Client: The target is a DUF1062 domain-containing protein from Corallococcus: MTAVRVGESECGDCGRPVELIAGQVASEGLRWWASYTCAHCGRMIEMDGWGIPEASFREAFLRADGTWGLKIHASGSQAVLALKLLRAELGLSLVETGRLRDRMTGVVTEVTLAEVRHLQQLLGRSGVETSRIRLDAEHG

The starting minibinder is: DLKDPEKYYSVLVYNRKTGKIEFFLKDKKGNLVEKFTMSKFLMYAALRIKDRQERIKKMLEKAMAQ

Modelled complex:
């Protein structure tokens, strides 16, 4: 469980700058949390949620933990099952689903570390073998 | 009635100087849906956010000890 800096925010009580930190975990489901502590007035906040976090949190996770791809080691009916599970889990549009299908022999998605771990757990429970690879940054 | 955990998130606010603690339920857009009592918050946390239960309990124990 790794905390990352999301960015500067304002304390809800006194208005002074605070550093918002957050984390994402893949343990019994995909979860996120966010928090700050104001050194001036003593306000502490803890936010806890499930599923896909807001875009700003997700962008912070991508910057801190990298962008990850999922490789699916499946064919035939197992590949169809994997596509179905991924579409449902990620809430993919028709266009996004088509892109996933076209890349089934290669890297099928670009997600956070916690998200790729979650997808591996989801697919693994259905018997679909996967691996993950880091896609980002200085190489892409 | 407890709400779908994927549509909402919980917020705990603790002030270290005053000892005041408040609990909220918000939708994914950040709108306040409900302000919880401590007992309702614990029920919601116990039923919906299992992994965070221990951390929340420790924070509440500190707040009530003050």
């Amino acid at each position: 469980m790794t905390a990352v800096r999301v960015g500067e925010s304002e304390c809800g009580d006194c208005g002074r700058p605070v550093e918002l930190i957050a984390g994402q975990v893949a343990s019994e489901g995909l979860r996120w949390w966010a928090s700050y502590t104001c050194a001036h007035c003593g306000r502490m906040i803890e936010m806890d949620g499930w599923g896909i976090p807001e875009a700003s949190f997700r962008e912070a996770f991508l910057r801190a933990d990298g962008t990850w791809g999922l490789k699916i080691h499946a064919s035939g009916s197992q590949a169809v099952l994997a596509l179905k599970l991924l579409r449902a889990e990620l809430g993919l549009s028709l266009v996004e689903t088509g892109r996933l299908r076209d890349r089934m022999t290669g890297v099928v998605t670009e997600v956070t570390l916690a998200e790729v771990r979650h997808l591996q757990q989801l697919l693994g429970r259905s018997g679909v073998e996967t691996s993950r690879i880091r896609l980002d940054a200085e190489h892409g | 009635d407890l709400k779908d955990p994927e549509k909402y998130y919980s917020v705990l606010v603790y002030n270290r100087k005053t000892g005041k603690i408040e609990f909220f339920l918000k939708d994914k857009k950040g709108n306040l849906v409900e302000k919880f009592t401590m007992s309702k918050f614990l029920m919601y946390a116990a039923l919906r956010i299992k992994d965070r239960q221990e951390r929340i309990k420790k924070m509440l124990e500190k707040a009530m000890a003050q």

Consultant: All the structures and binding effects we discuss are computed, not measured.

Client: The first mutant changes binder valine 13 to threonine and arginine 16 to lysine. Val13 touches target Arg43 and Ile45; Arg16 touches target Gly42 and Met44.

Consultant: Predicted binding is about unchanged, so the start remains the running best. Thr13 keeps only target Ile45, and Lys16 only target Gly42, losing a backbone hydrogen bond there. A new bond from binder Asn15 to target Asp13 may compensate.

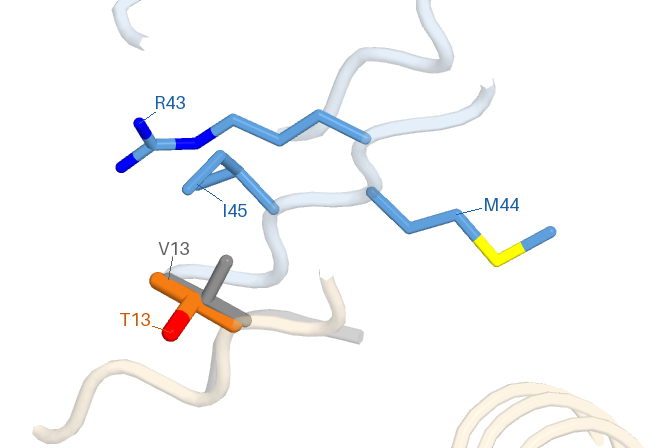
Valine 13 to threonine is shown with the old side chain gray, the new orange, and target Arg43, Met44 and Ile45 blue. Each close-up shows one of several predicted models, with close polar atoms joined by dashes; the text goes by what most predictions agree on, which may be fewer bonds.

Client: And leucine 12 to tyrosine? Its backbone pairs with target Glu46.

Consultant: That is predicted to weaken binding. Tyr12 keeps the pairing and also leans on that glutamate, so the contacts don't explain the loss.

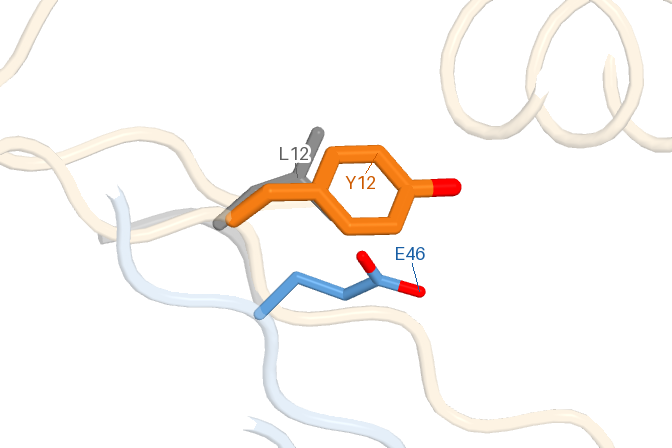
Leucine 12 to tyrosine appears beside target Glu46.

Client: What about tyrosine 9 to lysine? The ring rests against target Trp32 and Met47.

Consultant: Predicted binding weakens greatly, and no reliable pose emerges. A charged, flexible side chain probably cannot replace a ring on this hydrophobic patch.

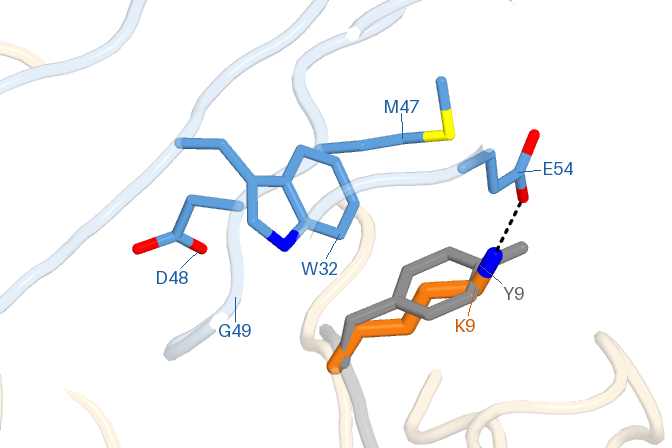
Tyrosine 9 to lysine appears with target Trp32 and Met47.

Client: Isoleucine 49 to valine, in a loop that grazes target Asp48?

Consultant: Modelled binding holds level. Val49 meets target Met1 and Val25, and binder Asp51 also reaches that methionine, without evident benefit.

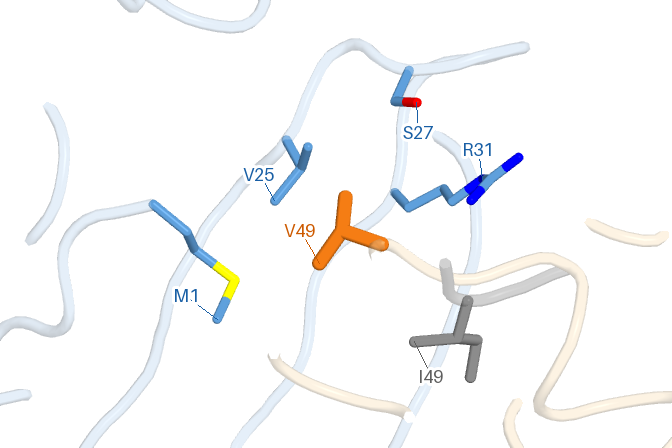
Isoleucine 49 to valine is drawn with target Met1 and Val25.

Client: Lysine 17 to leucine, with aspartate 51 to alanine? Lys17 bonds to target His40's backbone and touches target Cys41; Asp51 has no regular partner.

Consultant: The prediction hardly moves. Leu17 keeps only the cysteine contact, and Ala51 stays free. Binder Lys28 gains a hydrogen bond to target Trp50's backbone, perhaps offsetting the lost one.

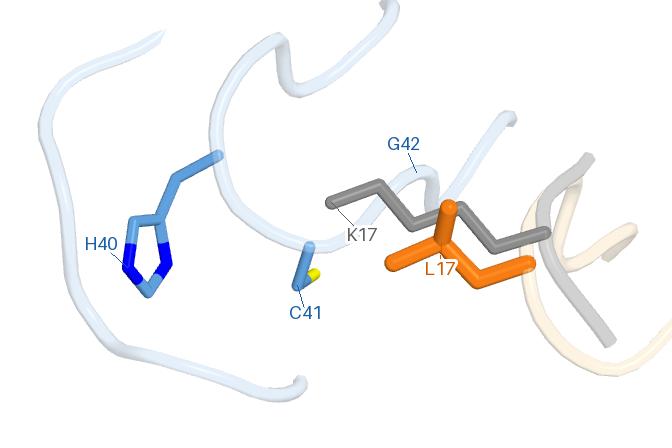
Lysine 17 to leucine appears near target His40 and Cys41.

Client: Valine 11 to arginine? Val11 sits on the binder's first strand, against target Ile45 and Met47.

Consultant: This mutation is predicted to weaken binding severely, leaving no trustworthy pose. A long, charged residue likely fits badly against those nonpolar side chains.

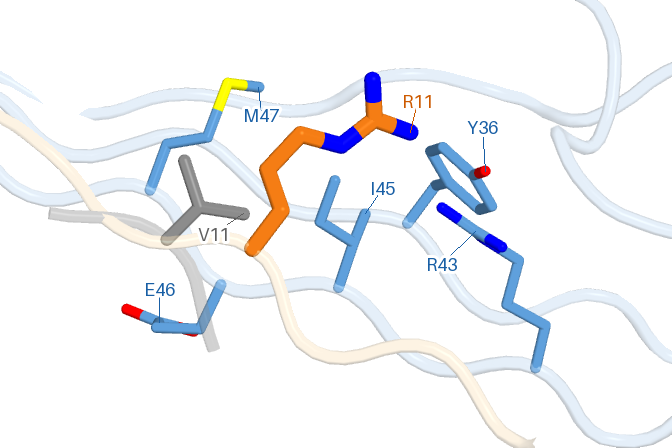
Valine 11 to arginine is shown with target Ile45 and Met47.

Client: Arginine 48 to tryptophan, where the binder's loop just brushes target Trp50?

Consultant: Expected binding stays similar. Trp48 settles against that tryptophan, but binder Arg52 loses target Trp33 and its salt bridge to target Glu46, possibly an even trade.

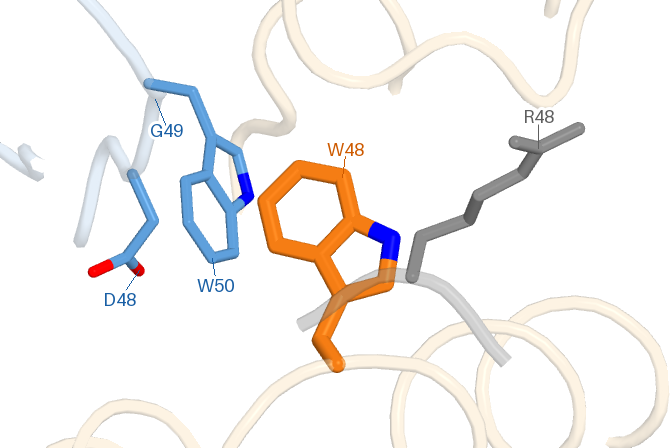
Arginine 48 to tryptophan appears beside target Trp50.

Client: Leucine 12 to isoleucine plus valine 13 to isoleucine? The first pairs with target Glu46; the second touches target Arg43 and Ile45.

Consultant: No real change is predicted. Those contacts all persist, suggesting that the strand tolerates similar aliphatic residues.

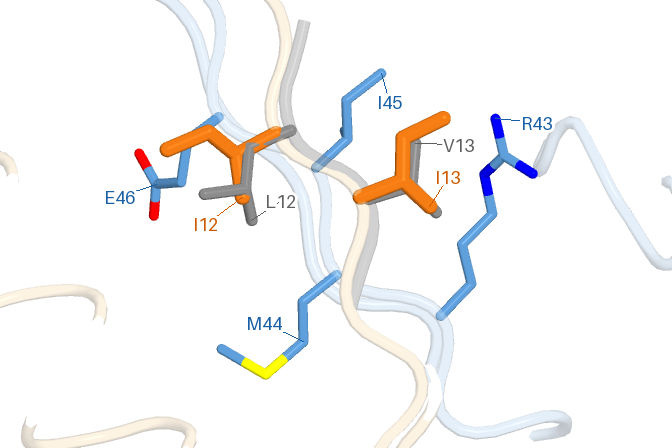
Leucine 12 to isoleucine and valine 13 to isoleucine appear along target Arg43 through Glu46.

Client: Asparagine 15 to lysine and arginine 16 to valine? Asn15 skims target Asp13 and Cys41 through Arg43; Arg16 contacts target Gly42 and Met44.

Consultant: Computed binding is much the same. Lys15 only grazes the aspartate, while Val16 keeps both neighbours without the backbone bond, so arginine seems dispensable here.

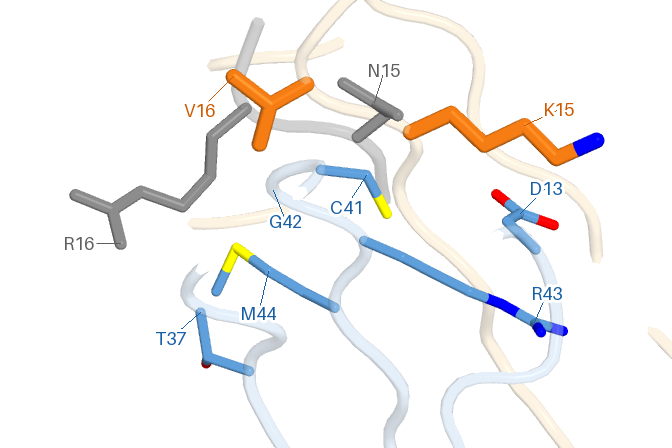
Asparagine 15 to lysine and arginine 16 to valine appear with target Asp13, Gly42 and Met44.

Client: Arginine 48 to methionine, at that faint contact with target Trp50?

Consultant: It ties with the running best in predicted binding. Met48 makes a backbone hydrogen bond to target Arg31 and touches target Asp48, apparently adding little.

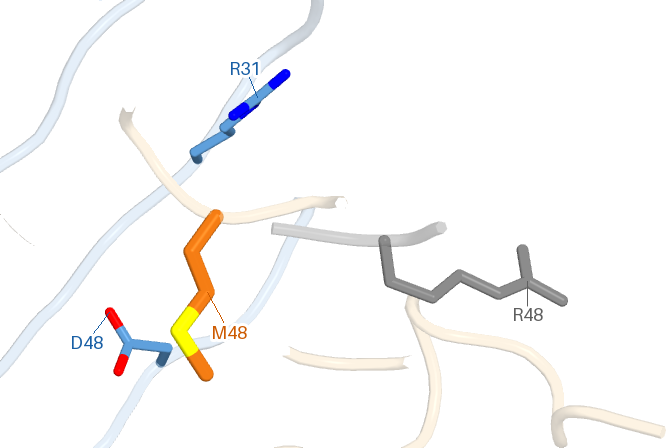
Arginine 48 to methionine is drawn with target Arg31 and Asp48.

Client: Leucine 12 to histidine, where the backbone pairs with target Glu46?

Consultant: Weaker binding is predicted. His12 keeps the pairing and lies against the glutamate, which loses its salt bridge to binder Arg52. Since tyrosine also fares worse and isoleucine doesn't, rings may fit poorly here.

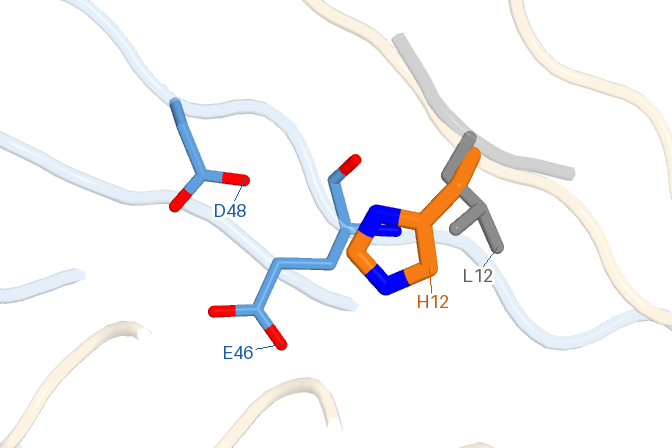
Leucine 12 to histidine appears near target Glu46 and Asp48.

Client: Tyrosine 14 to alanine? Tyr14 rests on target Met44, and their backbones pair.

Consultant: This is predicted to strengthen binding and becomes the running best. Ala14 keeps both interactions, and binder Asn15 and Lys17 now touch target Gly42, though binder Arg52 loses its bridge to target Glu46. Less bulk may let the strand's end settle closer.

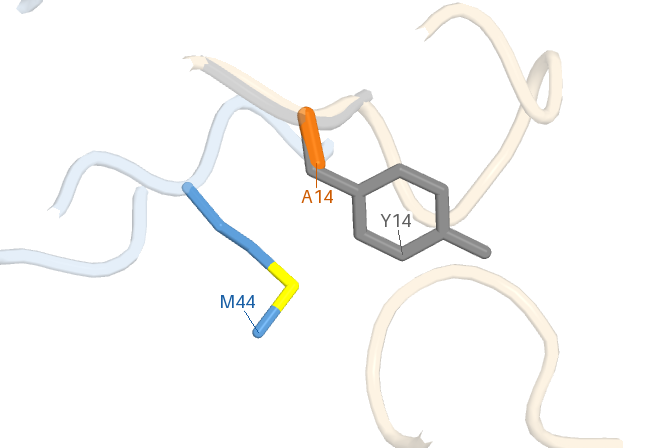
Tyrosine 14 to alanine is shown beside target Met44.

Client: With Ala14 carried forward, what about valine 11 to serine, against target Ile45 and Met47?

Consultant: Binding is expected to weaken. Ser11 scarcely reaches either residue. Together with arginine's result, this suggests the site needs a compact hydrophobic group.

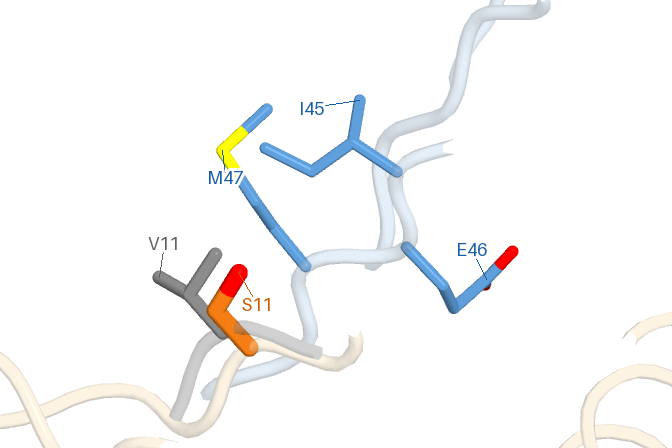
Valine 11 to serine appears with target Ile45 and Met47.

Client: Lysine 62 to valine? Lys62 reaches target Met44 from the binder's second helix.

Consultant: The mutation weakens predicted binding. Val62 has no lasting target contact, and binder Val11 loses target Ile45. Valine is probably too short to span the gap.

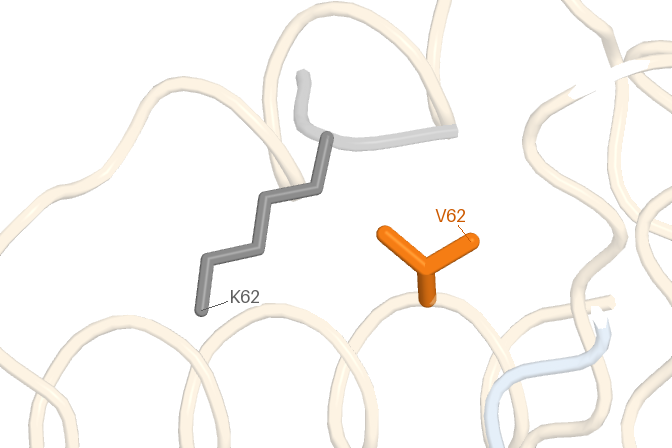
Lysine 62 to valine is shown close up.

Client: Arginine 52 to lysine with arginine 55 to glycine? Both form salt bridges to target Asp48; Arg55 also bridges to target Glu46 and touches target Trp33.

Consultant: Together they are predicted to weaken binding. Lys52 engages all three, but Gly55 engages none. Losing a positive charge or loosening the helix could be responsible, though neither mutation is tested alone.

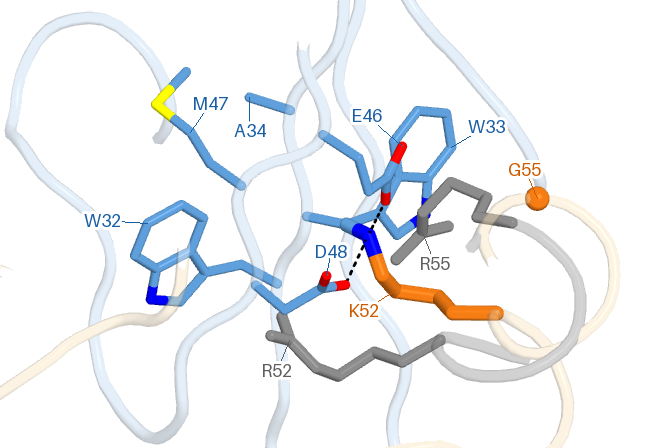
Arginine 52 to lysine and arginine 55 to glycine appear with target Trp33, Glu46 and Asp48.

Client: Methionine 59 to valine? From the same helix, Met59 covers target Met44, Ile45 and Glu46.

Consultant: Predicted binding strengthens greatly, making this the running best. Val59 retains target Met44 and Glu46, binder Glu6 reaches target Trp50, and binder Ser10 adds a hydrogen bond to target Asp48's backbone. A shorter side chain may seat the helix better against the target strand.

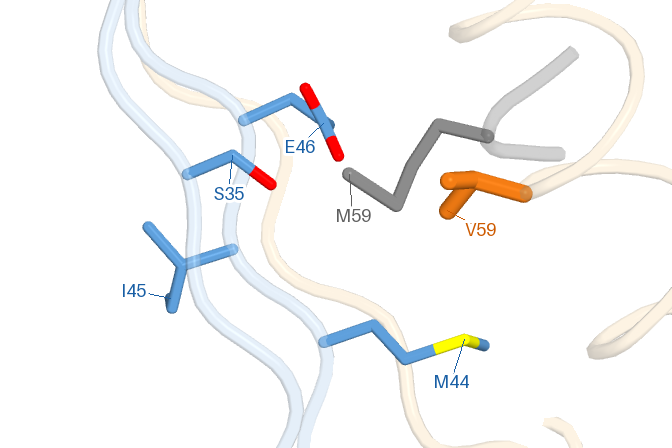
Methionine 59 to valine is drawn with target Met44, Ile45 and Glu46.

Client: Keeping Val59, how about arginine 16 to methionine and alanine 45 to asparagine? Arg16 touches target Gly42 and Met44; Ala45, in the binder's first helix, grazes target Asp48.

Consultant: Much weaker binding is predicted. Met16 keeps its backbone bond but no longer packs against the glycine, and Asn45 still only grazes the aspartate. Binder Ser10 loses its added bond. Earlier tolerance at position 16 casts suspicion on Asn45, without isolating it.

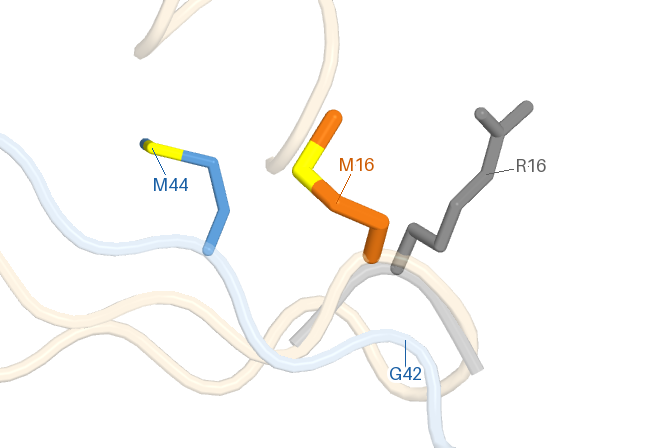
Arginine 16 to methionine appears beside target Gly42 and Met44.

Client: Arginine 48 to leucine and isoleucine 49 to leucine? Arg48 now brushes target Ser27, while Ile49 touches target Val25 and Arg31.

Consultant: The pair is predicted to strengthen binding and joins the running best. Leu48 lies against target Asp48 and Trp50, and Leu49 against target Ser27 and Arg31. Better nonpolar packing by the loop is plausible, but neither leucine can be credited alone.

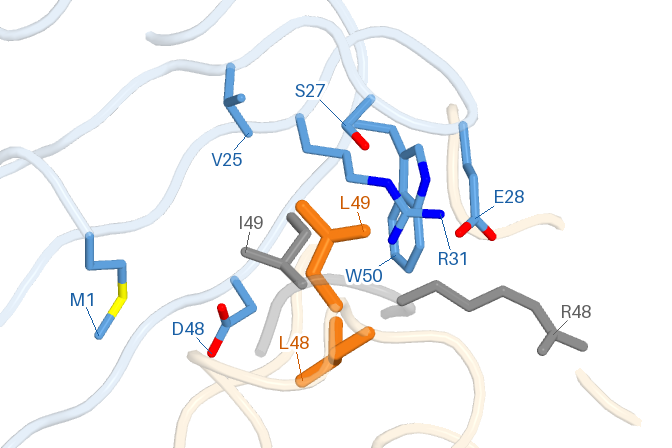
Arginine 48 to leucine and isoleucine 49 to leucine appear with target Ser27, Arg31, Asp48 and Trp50.

Client: Which design ranks highest overall?

Consultant: That mutant, carrying Ala14, Leu48, Leu49 and Val59, is predicted to bind far more strongly than the start, with a confidently modelled interface: DLKDPEKYYSVLVANRKTGKIEFFLKDKKGNLVEKFTMSKFLMYAALLLKDRQERIKKVLEKAMAQ

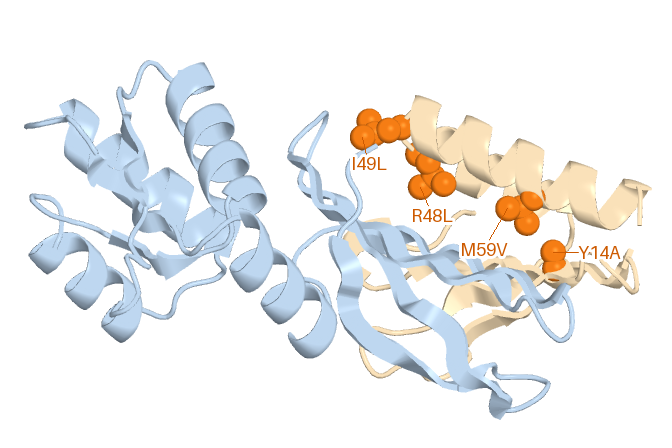
The final complex shows the target pale blue, the binder pale orange, and side chains differing from the start as orange spheres.

Client: What does this target want from a binder?

Consultant: The predictions favor backbone pairing of binder positions 10, 12, 14 and 16 with target Asp48, Glu46, Met44 and Gly42. Along that strand they favor an aromatic residue at 9 for target Trp32 and Met47, a compact hydrophobic one at 11, an aliphatic one at 12 and a small one at 14.

In the binder's second helix, they favor positive charges at 52 and 55 facing target Glu46 and Asp48, valine at 59, and a long side chain at 62 reaching target Met44. The preceding loop does best with leucines at both 48 and 49.

They argue against lysine at binder position 9, charged or polar residues at 11, rings at 12, valine at 62, and the pairings of Lys52 with Gly55 and Met16 with Asn45.